The nanobody in this study covered a largely helical surface of its target, an antitoxin Xre/MbcA/ParS-like toxin-binding domain-containing protein from Eubacteriales. Hydrophobic side chains made up much of that surface, with an acidic stretch at one edge and a C-terminal loop offering backbone for hydrogen bonds. All structures and binding effects described here came from computation, not experiment.

Target sequence: MDMLEFFLNEYEEEAWNRFASCFEDVNIQINGVPQEIVNVIFNILGDNTGYDWLHKSLHKFDGKSAIELLKTKKGEKALKAFIMRLPN

Starting nanobody: QVKLQESGGGLVQPGESLTLSCAVSVRISSITMIGWYRQAPGKQREMVASIFKNGFTLYLDSVKGRFTVSRDNTKNTVKLQMNSLKPEDTAIYYCNALYKGSGRYEFYWGQGTQVTVSS

Structure prediction before any mutation:
Amino acid sequence: MDMLEFFLNEYEEEAWNRFASCFEDVNIQINGVPQEIVNVIFNILGDNTGYDWLHKSLHKFDGKSAIELLKTKKGEKALKAFIMRLPN
Amino acid sequence: QVKLQESGGGLVQPGESLTLSCAVSVRISSITMIGWYRQAPGKQREMVASIFKNGFTLYLDSVKGRFTVSRDNTKNTVKLQMNSLKPEDTAIYYCNALYKGSGRYEFYWGQGTQVTVSS
């Protein structure tokens, strides 16, 4: 099974909203990244590691980064489902 | 800091049930997310079931309806009830917690417990 399709099928909007609500807003904004994702990643990983994570190649997504996945609605949903299942 | 201890694994036949238990060394109500991950030989670790501080639960699609995650605040444990077990459920099952103590969020892992469905 394609990992993008796997995580897309695993995505539930209400699940993400409840998960993301557990994390405080951070004072960091990254162009092209929804604030709710920045909040989750930076709370979990910290500022420097969080920024790097958003740009690193993800093996499960054929080397695409989080930033690259966020260019489509399907990629965004798959990324959210993937984030909820960290650590992977 | 946070210690997790799994128990309840074993060898069962297809269709049978097992209950896994994870004892936690901090108040379970203080944990942001606690759940069960599994890893079969030669495969990547995957989330099976998680329960969040706000009570929300999340399941791997292939286990929905068969597995149930729950918390017991009195015993400070998280349980995974696994019904209708299949050979594909064979794996080492790990308890995992996302916890923010005094500083930042960190992930904590148990040592794992083996579940084998006879095949």
């Amino acid at each position: 099974m394609d990992m993008l399709e796997f995580f897309l099928n695993e995505y539930e909007e209400e699940a993400w909203n409840r998960f993301a609500s557990c994390f405080e807003d951070v004072n960091i904004q990254i162009n092209g990244v929804p604030q709710e994702i920045v909040n989750v990643i930076f709370n979990i990983l910290g500022d420097n590691t969080g920024y790097d994570w958003l740009h690193k190649s993800l093996h499960k997504f054929d080397g695409k980064s989080a930033i690259e996945l966020l260019k489509t609605k399907k990629g965004e949903k798959a990324l959210k489902a993937f984030i909820m299942r960290l650590p992977n | 800091q946070v210690k997790l201890q799994e128990s309840g694994g074993g060898l069962v036949q297809p269709g049978e049930s097992l209950t896994l238990s994870c004892a936690v060394s901090v108040r379970i109500s203080s944990i942001t997310m606690i759940g069960w991950y599994r890893q079969a030989p030669g495969k990547q670790r995957e989330m099976v079931a998680s329960i969040f501080k706000n009570g929300f639960t999340l399941y791997l699609d292939s286990v929905k309806g068969r597995f149930t995650v729950s918390r017991d605040n009195t015993k400070n444990t998280v349980k995974l009830q696994m019904n209708s077990l299949k050979p594909e459920d064979t794996a080492i099952y790990y308890c995992n917690a996302l916890y923010k103590g005094s500083g930042r969020y960190e992930f904590y892992w148990g040592q794992g417990t083996q579940v084998t469905v006879s095949s």

Numbering runs sequentially along each chain rather than following an antibody scheme. Each candidate carried mutations in the nanobody and was compared with the baseline, the best design up to that point.

## Candidate 1: CDR1

The mutation was I to V at position 28, where isoleucine had no steady target contact. It was predicted to have a neutral influence on binding. Valine made no steady contact either, so losing a methyl group probably mattered little here. The baseline stayed.

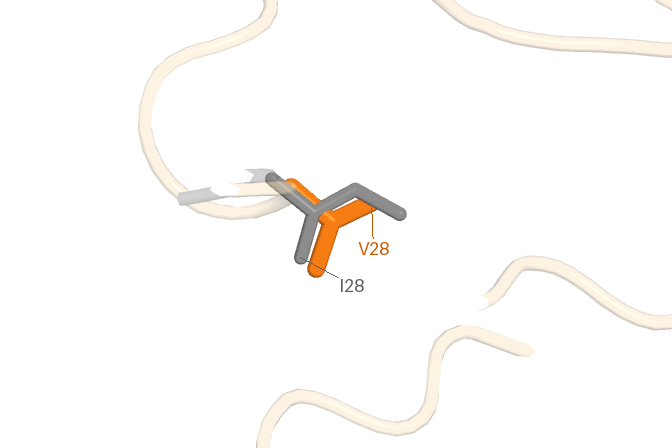
I to V at position 28, with no target residue near enough to draw; close-ups show old side chains in gray, new ones in orange and target residues in blue. Dashes in these pictures mark polar contacts in a single prediction; a bond that most other predictions lack is treated as absent in the text.

## Candidate 2: CDR3

This candidate combined L to Y at position 98, Y to I at 105 and F to Y at 107. The original residues together covered target F23, N43, I44, L86 and P87. With these mutations, affinity was expected to decrease. No reliable binding arrangement emerged. Reshaping this mostly hydrophobic cluster may have spoiled its fit, and the baseline was kept.

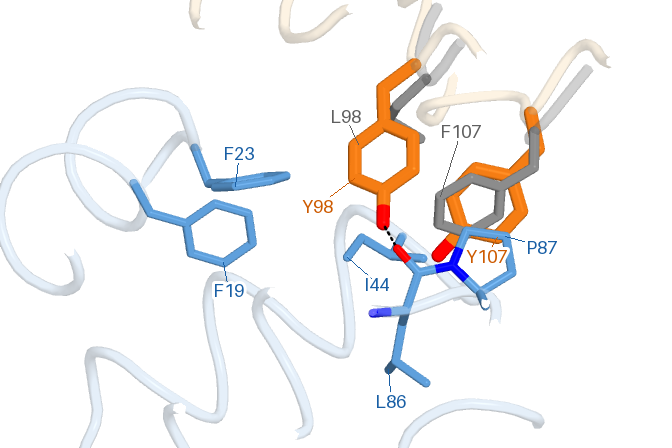
L to Y at 98 and F to Y at 107, with target F23, I44, L86 and P87.

## Candidate 3: CDR2

The mutations were F to W at position 52, N to G at 54 and L to Y at 58. F52 had packed against target F19, and L58 against target M84. N54 had touched target C22 and hydrogen-bonded to the backbone of target R18. The modelled interaction suffered. The variant could not be placed with confidence, leaving the cause unclear, and was discarded.

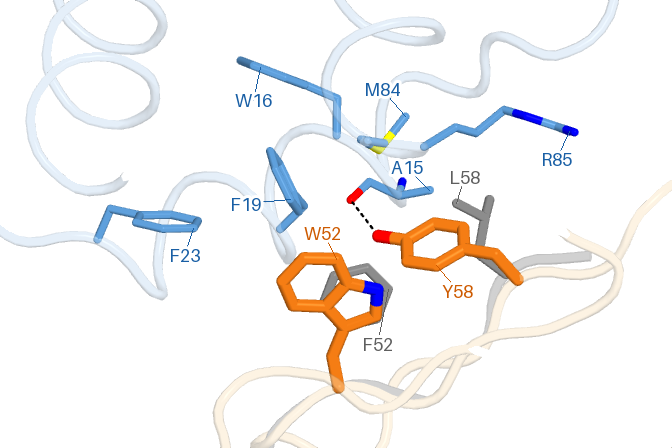
F to W at 52 and L to Y at 58, with target A15, F19, M84 and R85.

## Candidate 4: position 52

Here F to W at position 52 came alone, replacing the ring that lay against target F19. Predicted binding was stronger than in the baseline. Tryptophan reached target F19, C22 and F23, so its broader ring probably covered more hydrophobic surface. Elsewhere, the backbone of binder N54 gained a hydrogen bond to target R18, while binder L98 lost target I44. This became the baseline.

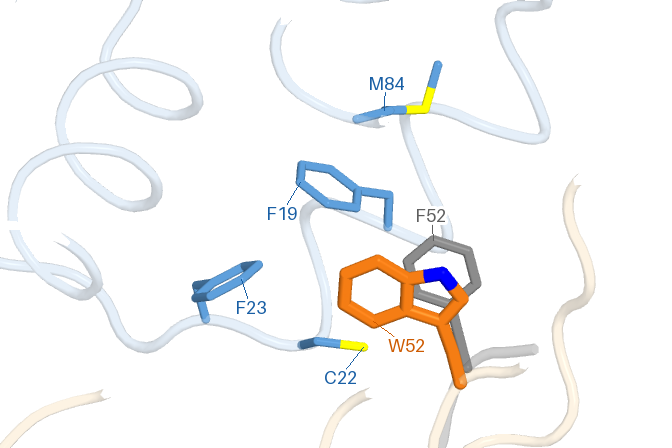
F to W at 52, with target F19, C22, F23 and M84.

## Candidate 5: CDR3

The mutations were G to S at position 101, R to K at 104 and E to S at 106. Only R104 had a steady contact, a hydrogen bond to the backbone of target L45. Set against the baseline, the variant was a stronger predicted binder. None of the new residues touched the target steadily, although binder L60 now packed against target F6. The contacts did not readily explain the gain. All three mutations were carried forward.

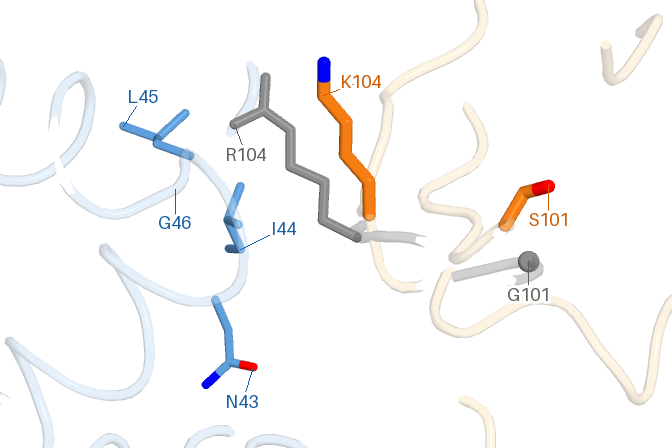
R to K at 104 and G to S at 101, with target N43, I44, L45 and G46.

## Candidate 6: CDR2 and CDR3

This candidate carried G to V at position 55, Y to L at 105 and F to K at 107. G55 had grazed target R18, Y105 had covered target F23, N43 and I44, and F107 had covered target I44, L86 and P87. The prediction flagged a large affinity loss. No dependable complex was obtained. Removing two rings and bringing charge to a hydrophobic patch were plausible causes. The baseline stood.

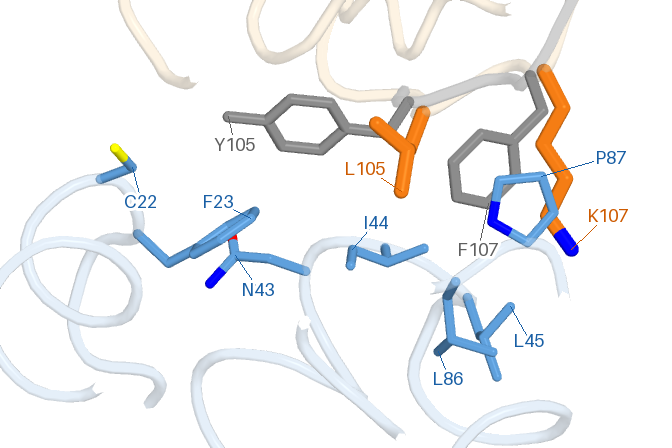
Y to L at 105 and F to K at 107, overlaid on the earlier design's pose, with target F23, I44, L86 and P87.

## Candidate 7: position 52

The mutation was W to F at position 52, where tryptophan lay against target F19 and F23. The reversal was predicted to disfavor binding. Phenylalanine touched target F19 and C22 but missed F23, suggesting that the larger ring fitted better in this background. Tryptophan stayed.

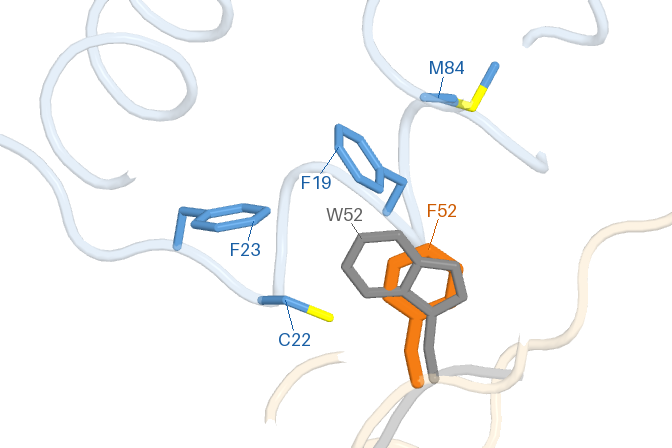
W to F at 52, with target F19, C22, F23 and M84.

## Candidate 8: CDR1 and CDR2

The mutations were M to K at position 33, W to F at 52 and T to P at 57. M33 had only brushed target L86, W52 had rested on target F19 and F23, and T57 had no steady contact. Affinity was expected to increase greatly.

K33 packed against target F19 and hydrogen-bonded to the backbone of target L86, a role suited to lysine's hydrocarbon stem and amino tip. F52 met target A15, R18 and F19, while P57 made no steady contact. Binder T32 gained packing on target C22 and F23, and binder Q44 bonded to target K60. Since phenylalanine alone had done worse, the gain probably depended on K33, P57 or both. All three mutations entered the baseline.

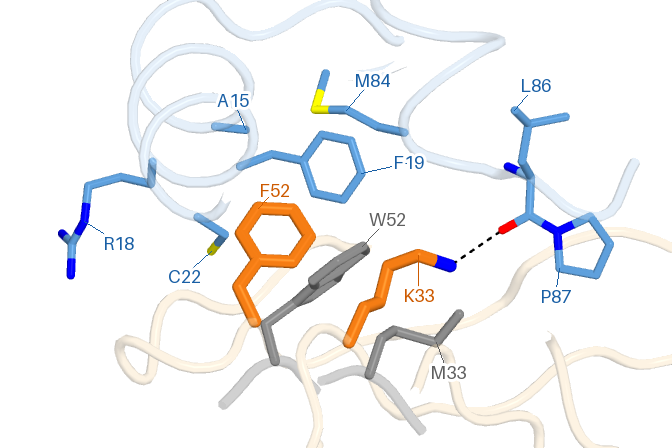
W to F at 52 and M to K at 33, with target A15, R18, F19 and L86.

## Candidate 9: all three CDRs

This candidate combined T to I at position 32, F to R at 56 and N to A at 96. T32 had touched target C22 and F23, F56 had lain on target E14, A15 and R18, and N96 had met target P87. The computed interaction suffered badly. Its geometry was uncertain, but arginine beside target R18 may have been a poor substitute for a ring, despite nearby glutamates. The baseline was retained.

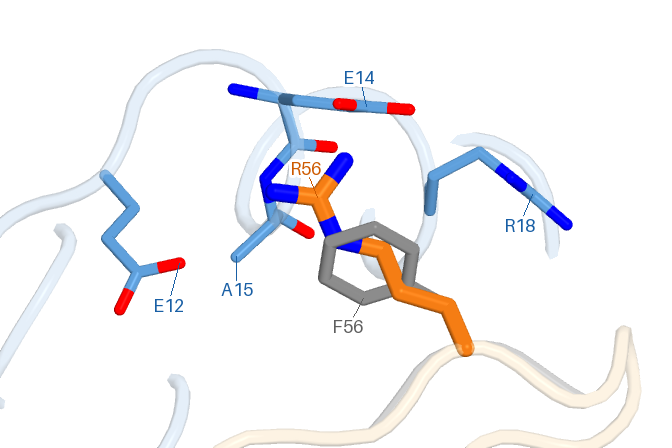
F to R at 56, overlaid on the earlier design's pose, with target E12, E14, A15 and R18.

## Candidate 10: all three CDRs

The mutations were K to Y at position 33, P to Q at 57 and K to R at 104. Only K33 had steady contacts, with target F19 and L86. Modelled binding was much weaker than in the baseline. Y33 kept both contacts, Q57 made none, and R104 skimmed target I44, L45 and G46. Binder K100 gained a salt bridge to target E24, but binder T32, Y37 and F52 lost target F23, P87 and A15, respectively. The bulkier tyrosine or the loss of proline's rigidity may have shifted the fit. Nothing was kept.

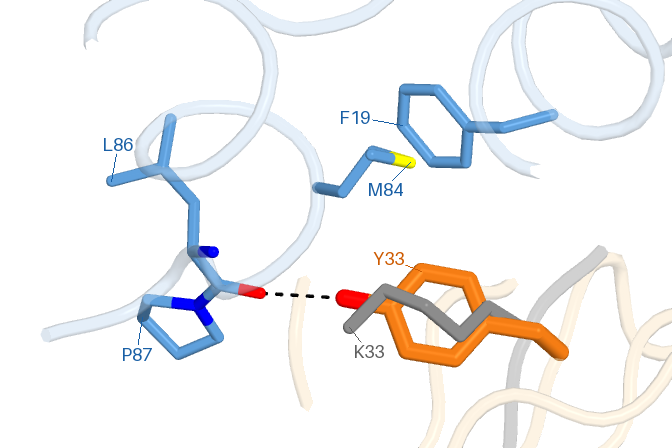
K to Y at 33, with target F19, M84, L86 and P87.

## Candidate 11: all three CDRs

This candidate carried T to N at position 32, L to N at 58 and N to D at 96. T32 had packed against target C22 and F23, L58 against target M84 and R85, and N96 against target P87. The variant was a far weaker predicted binder than the baseline, which stayed. No trustworthy placement was found, perhaps because more polar groups now faced largely nonpolar surfaces.

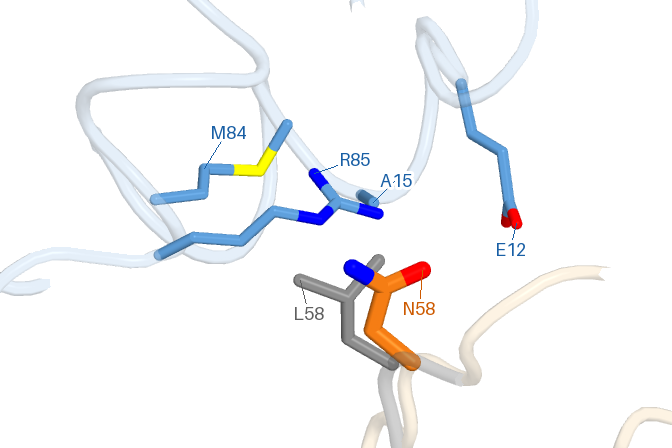
L to N at 58, overlaid on the earlier design's pose, with target A15, M84 and R85.

## Candidate 12: CDR2 and CDR3

The mutations were N to G at position 54, Y to F at 59 and L to V at 98. N54 had held target R18 through packing and hydrogen bonds, Y59 had grazed target E10 and R85, and L98 had touched target F23 and I44. The computation flagged a steep drop in affinity. G54 lost hold of the target, V98 merely brushed target L86, and F59 behaved like tyrosine. New contacts elsewhere, with target M84 and E24, apparently could not offset the shortened side chains. The baseline remained.

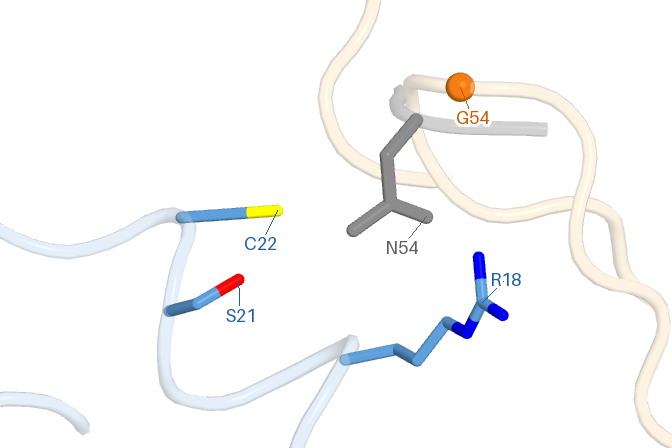
N to G at 54, with target R18, S21 and C22.

## Candidate 13: position 56

The mutation was F to L at position 56, whose ring covered target E14, A15 and R18. It was predicted to disfavor binding strongly. Leucine reached the same residues, but binder F52 lost target R18. A flat ring probably packed along this helix better than a smaller, branched side chain. F56 was kept.

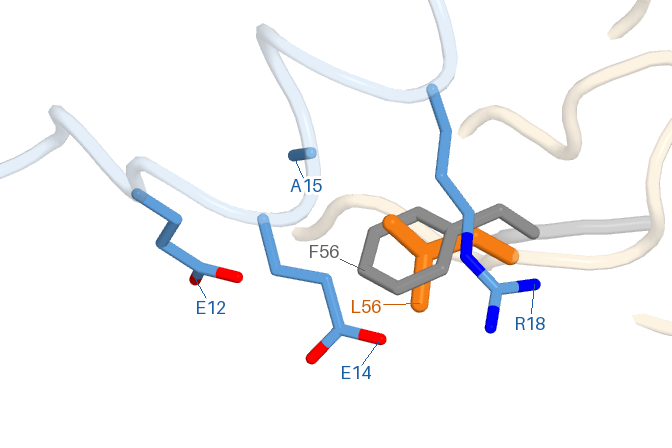
F to L at 56, with target E14, A15 and R18.

## Candidate 14: CDR2 and CDR3

The mutations were L to F at position 58, N to D at 96 and Y to Q at 105. L58 had met target M84 and R85, N96 target P87, and Y105 target F23, N43 and I44. Affinity was expected to fall sharply. F58 additionally reached target E12 and A15, and Q105 kept tyrosine's partners while adding a backbone hydrogen bond to target N43. However, D96 hardly touched target P87, binder T32 lost target C22, binder L60 lost target F6, and binder N54 lost a hydrogen bond to target R18. The new contacts may have come at the expense of the wider fit. The baseline held.

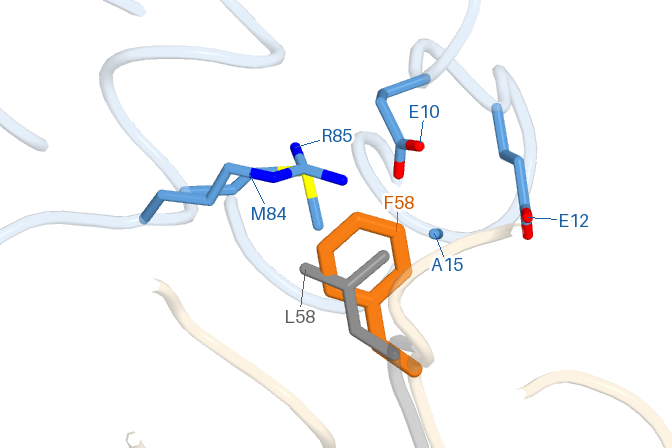
L to F at 58, with target E12, A15, M84 and R85.

## Candidate 15: all three CDRs

This candidate combined T to N at position 32, F to Y at 52 and Y to F at 105. T32 had touched target C22 and F23, F52 target A15, R18 and F19, and Y105 target F23, N43 and I44. The predicted interaction suffered greatly. N32 made only glancing contacts, and F105 lost target I44. Y52 hydrogen-bonded to the backbone of target M84 but left A15 and R18, while binder K33 lost target F19. Lost packing probably outweighed the new bonding, and the candidate was dropped.

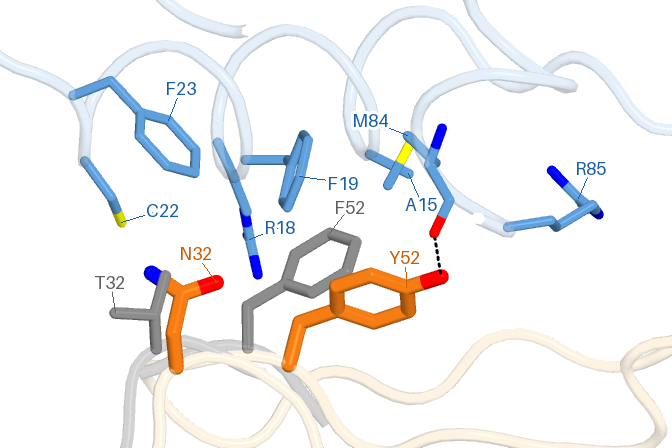
F to Y at 52 and T to N at 32, with target F19, C22, F23 and M84.

## Candidate 16: CDR1 and CDR3

The mutations were T to S at position 32, L to H at 98 and F to I at 107. T32 had packed on target C22 and F23, L98 on target F23 and I44, and F107 on target I44, L86 and P87. Computed binding was far weaker than in the baseline. S32 just grazed target C22, H98 had no steady contact, and I107 moved to target N88. Binder K33 exchanged its backbone partner, target L86, for M84. Uncovering the hydrophobic patch was a likely cause, and the baseline stayed.

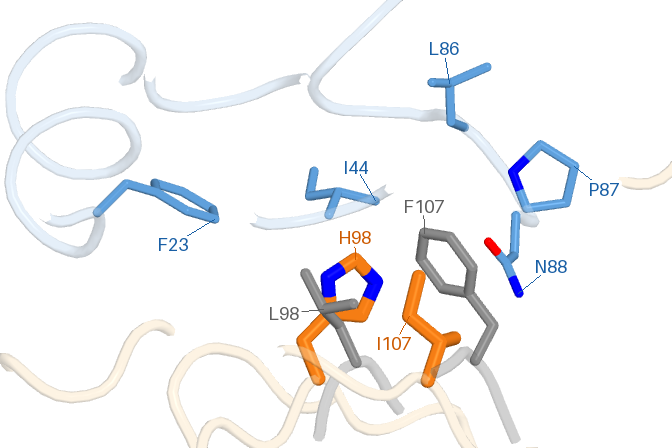
F to I at 107 and L to H at 98, with target F23, I44, L86, P87 and N88.

## What the predictions favored

Candidate 8 was the best design overall, with a confidently modelled interface and far stronger predicted binding than the start. It retained M to K at position 33, T to P at 57, G to S at 101, R to K at 104 and E to S at 106.

Final nanobody: QVKLQESGGGLVQPGESLTLSCAVSVRISSITKIGWYRQAPGKQREMVASIFKNGFPLYLDSVKGRFTVSRDNTKNTVKLQMNSLKPEDTAIYYCNALYKSSGKYSFYWGQGTQVTVSS

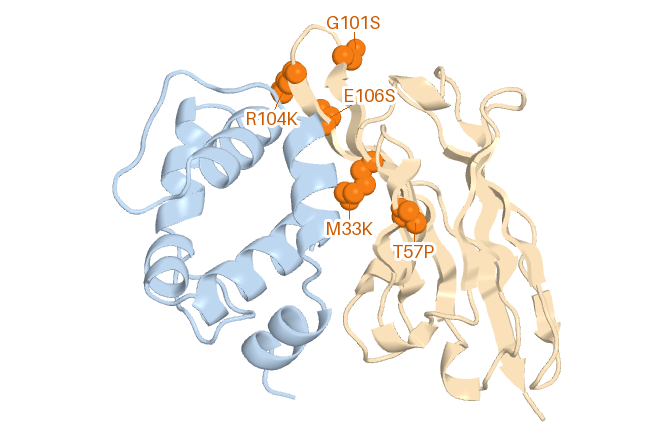
The final complex, with the target in pale blue, the binder in pale orange and side chains that differ from the start as orange spheres.

The predictions favored aromatic rings against the target helix carrying A15, R18 and F19. Binder position 56 preferred phenylalanine to leucine. Position 52 preferred tryptophan at first, but phenylalanine served in the best design, alongside K33 and P57.

They also favored hydrophobic cover for target F23, I44, L86 and P87, supplied by binder L98, Y105 and F107. Compact binder T32 and N96 fitted against target F23 and P87, respectively, and binder L58 lay on target M84 and R85. Polar anchors completed the interface: binder K33 and Y37 bonded to the backbone around target L86, binder N54 held target R18, and binder K64 paired with target E12.

Combinations that shortened these packing side chains or made them more polar generally fared poorly, although grouped mutations left individual blame uncertain. The predictions argued against giving up established packing for an extra hydrogen bond or salt bridge.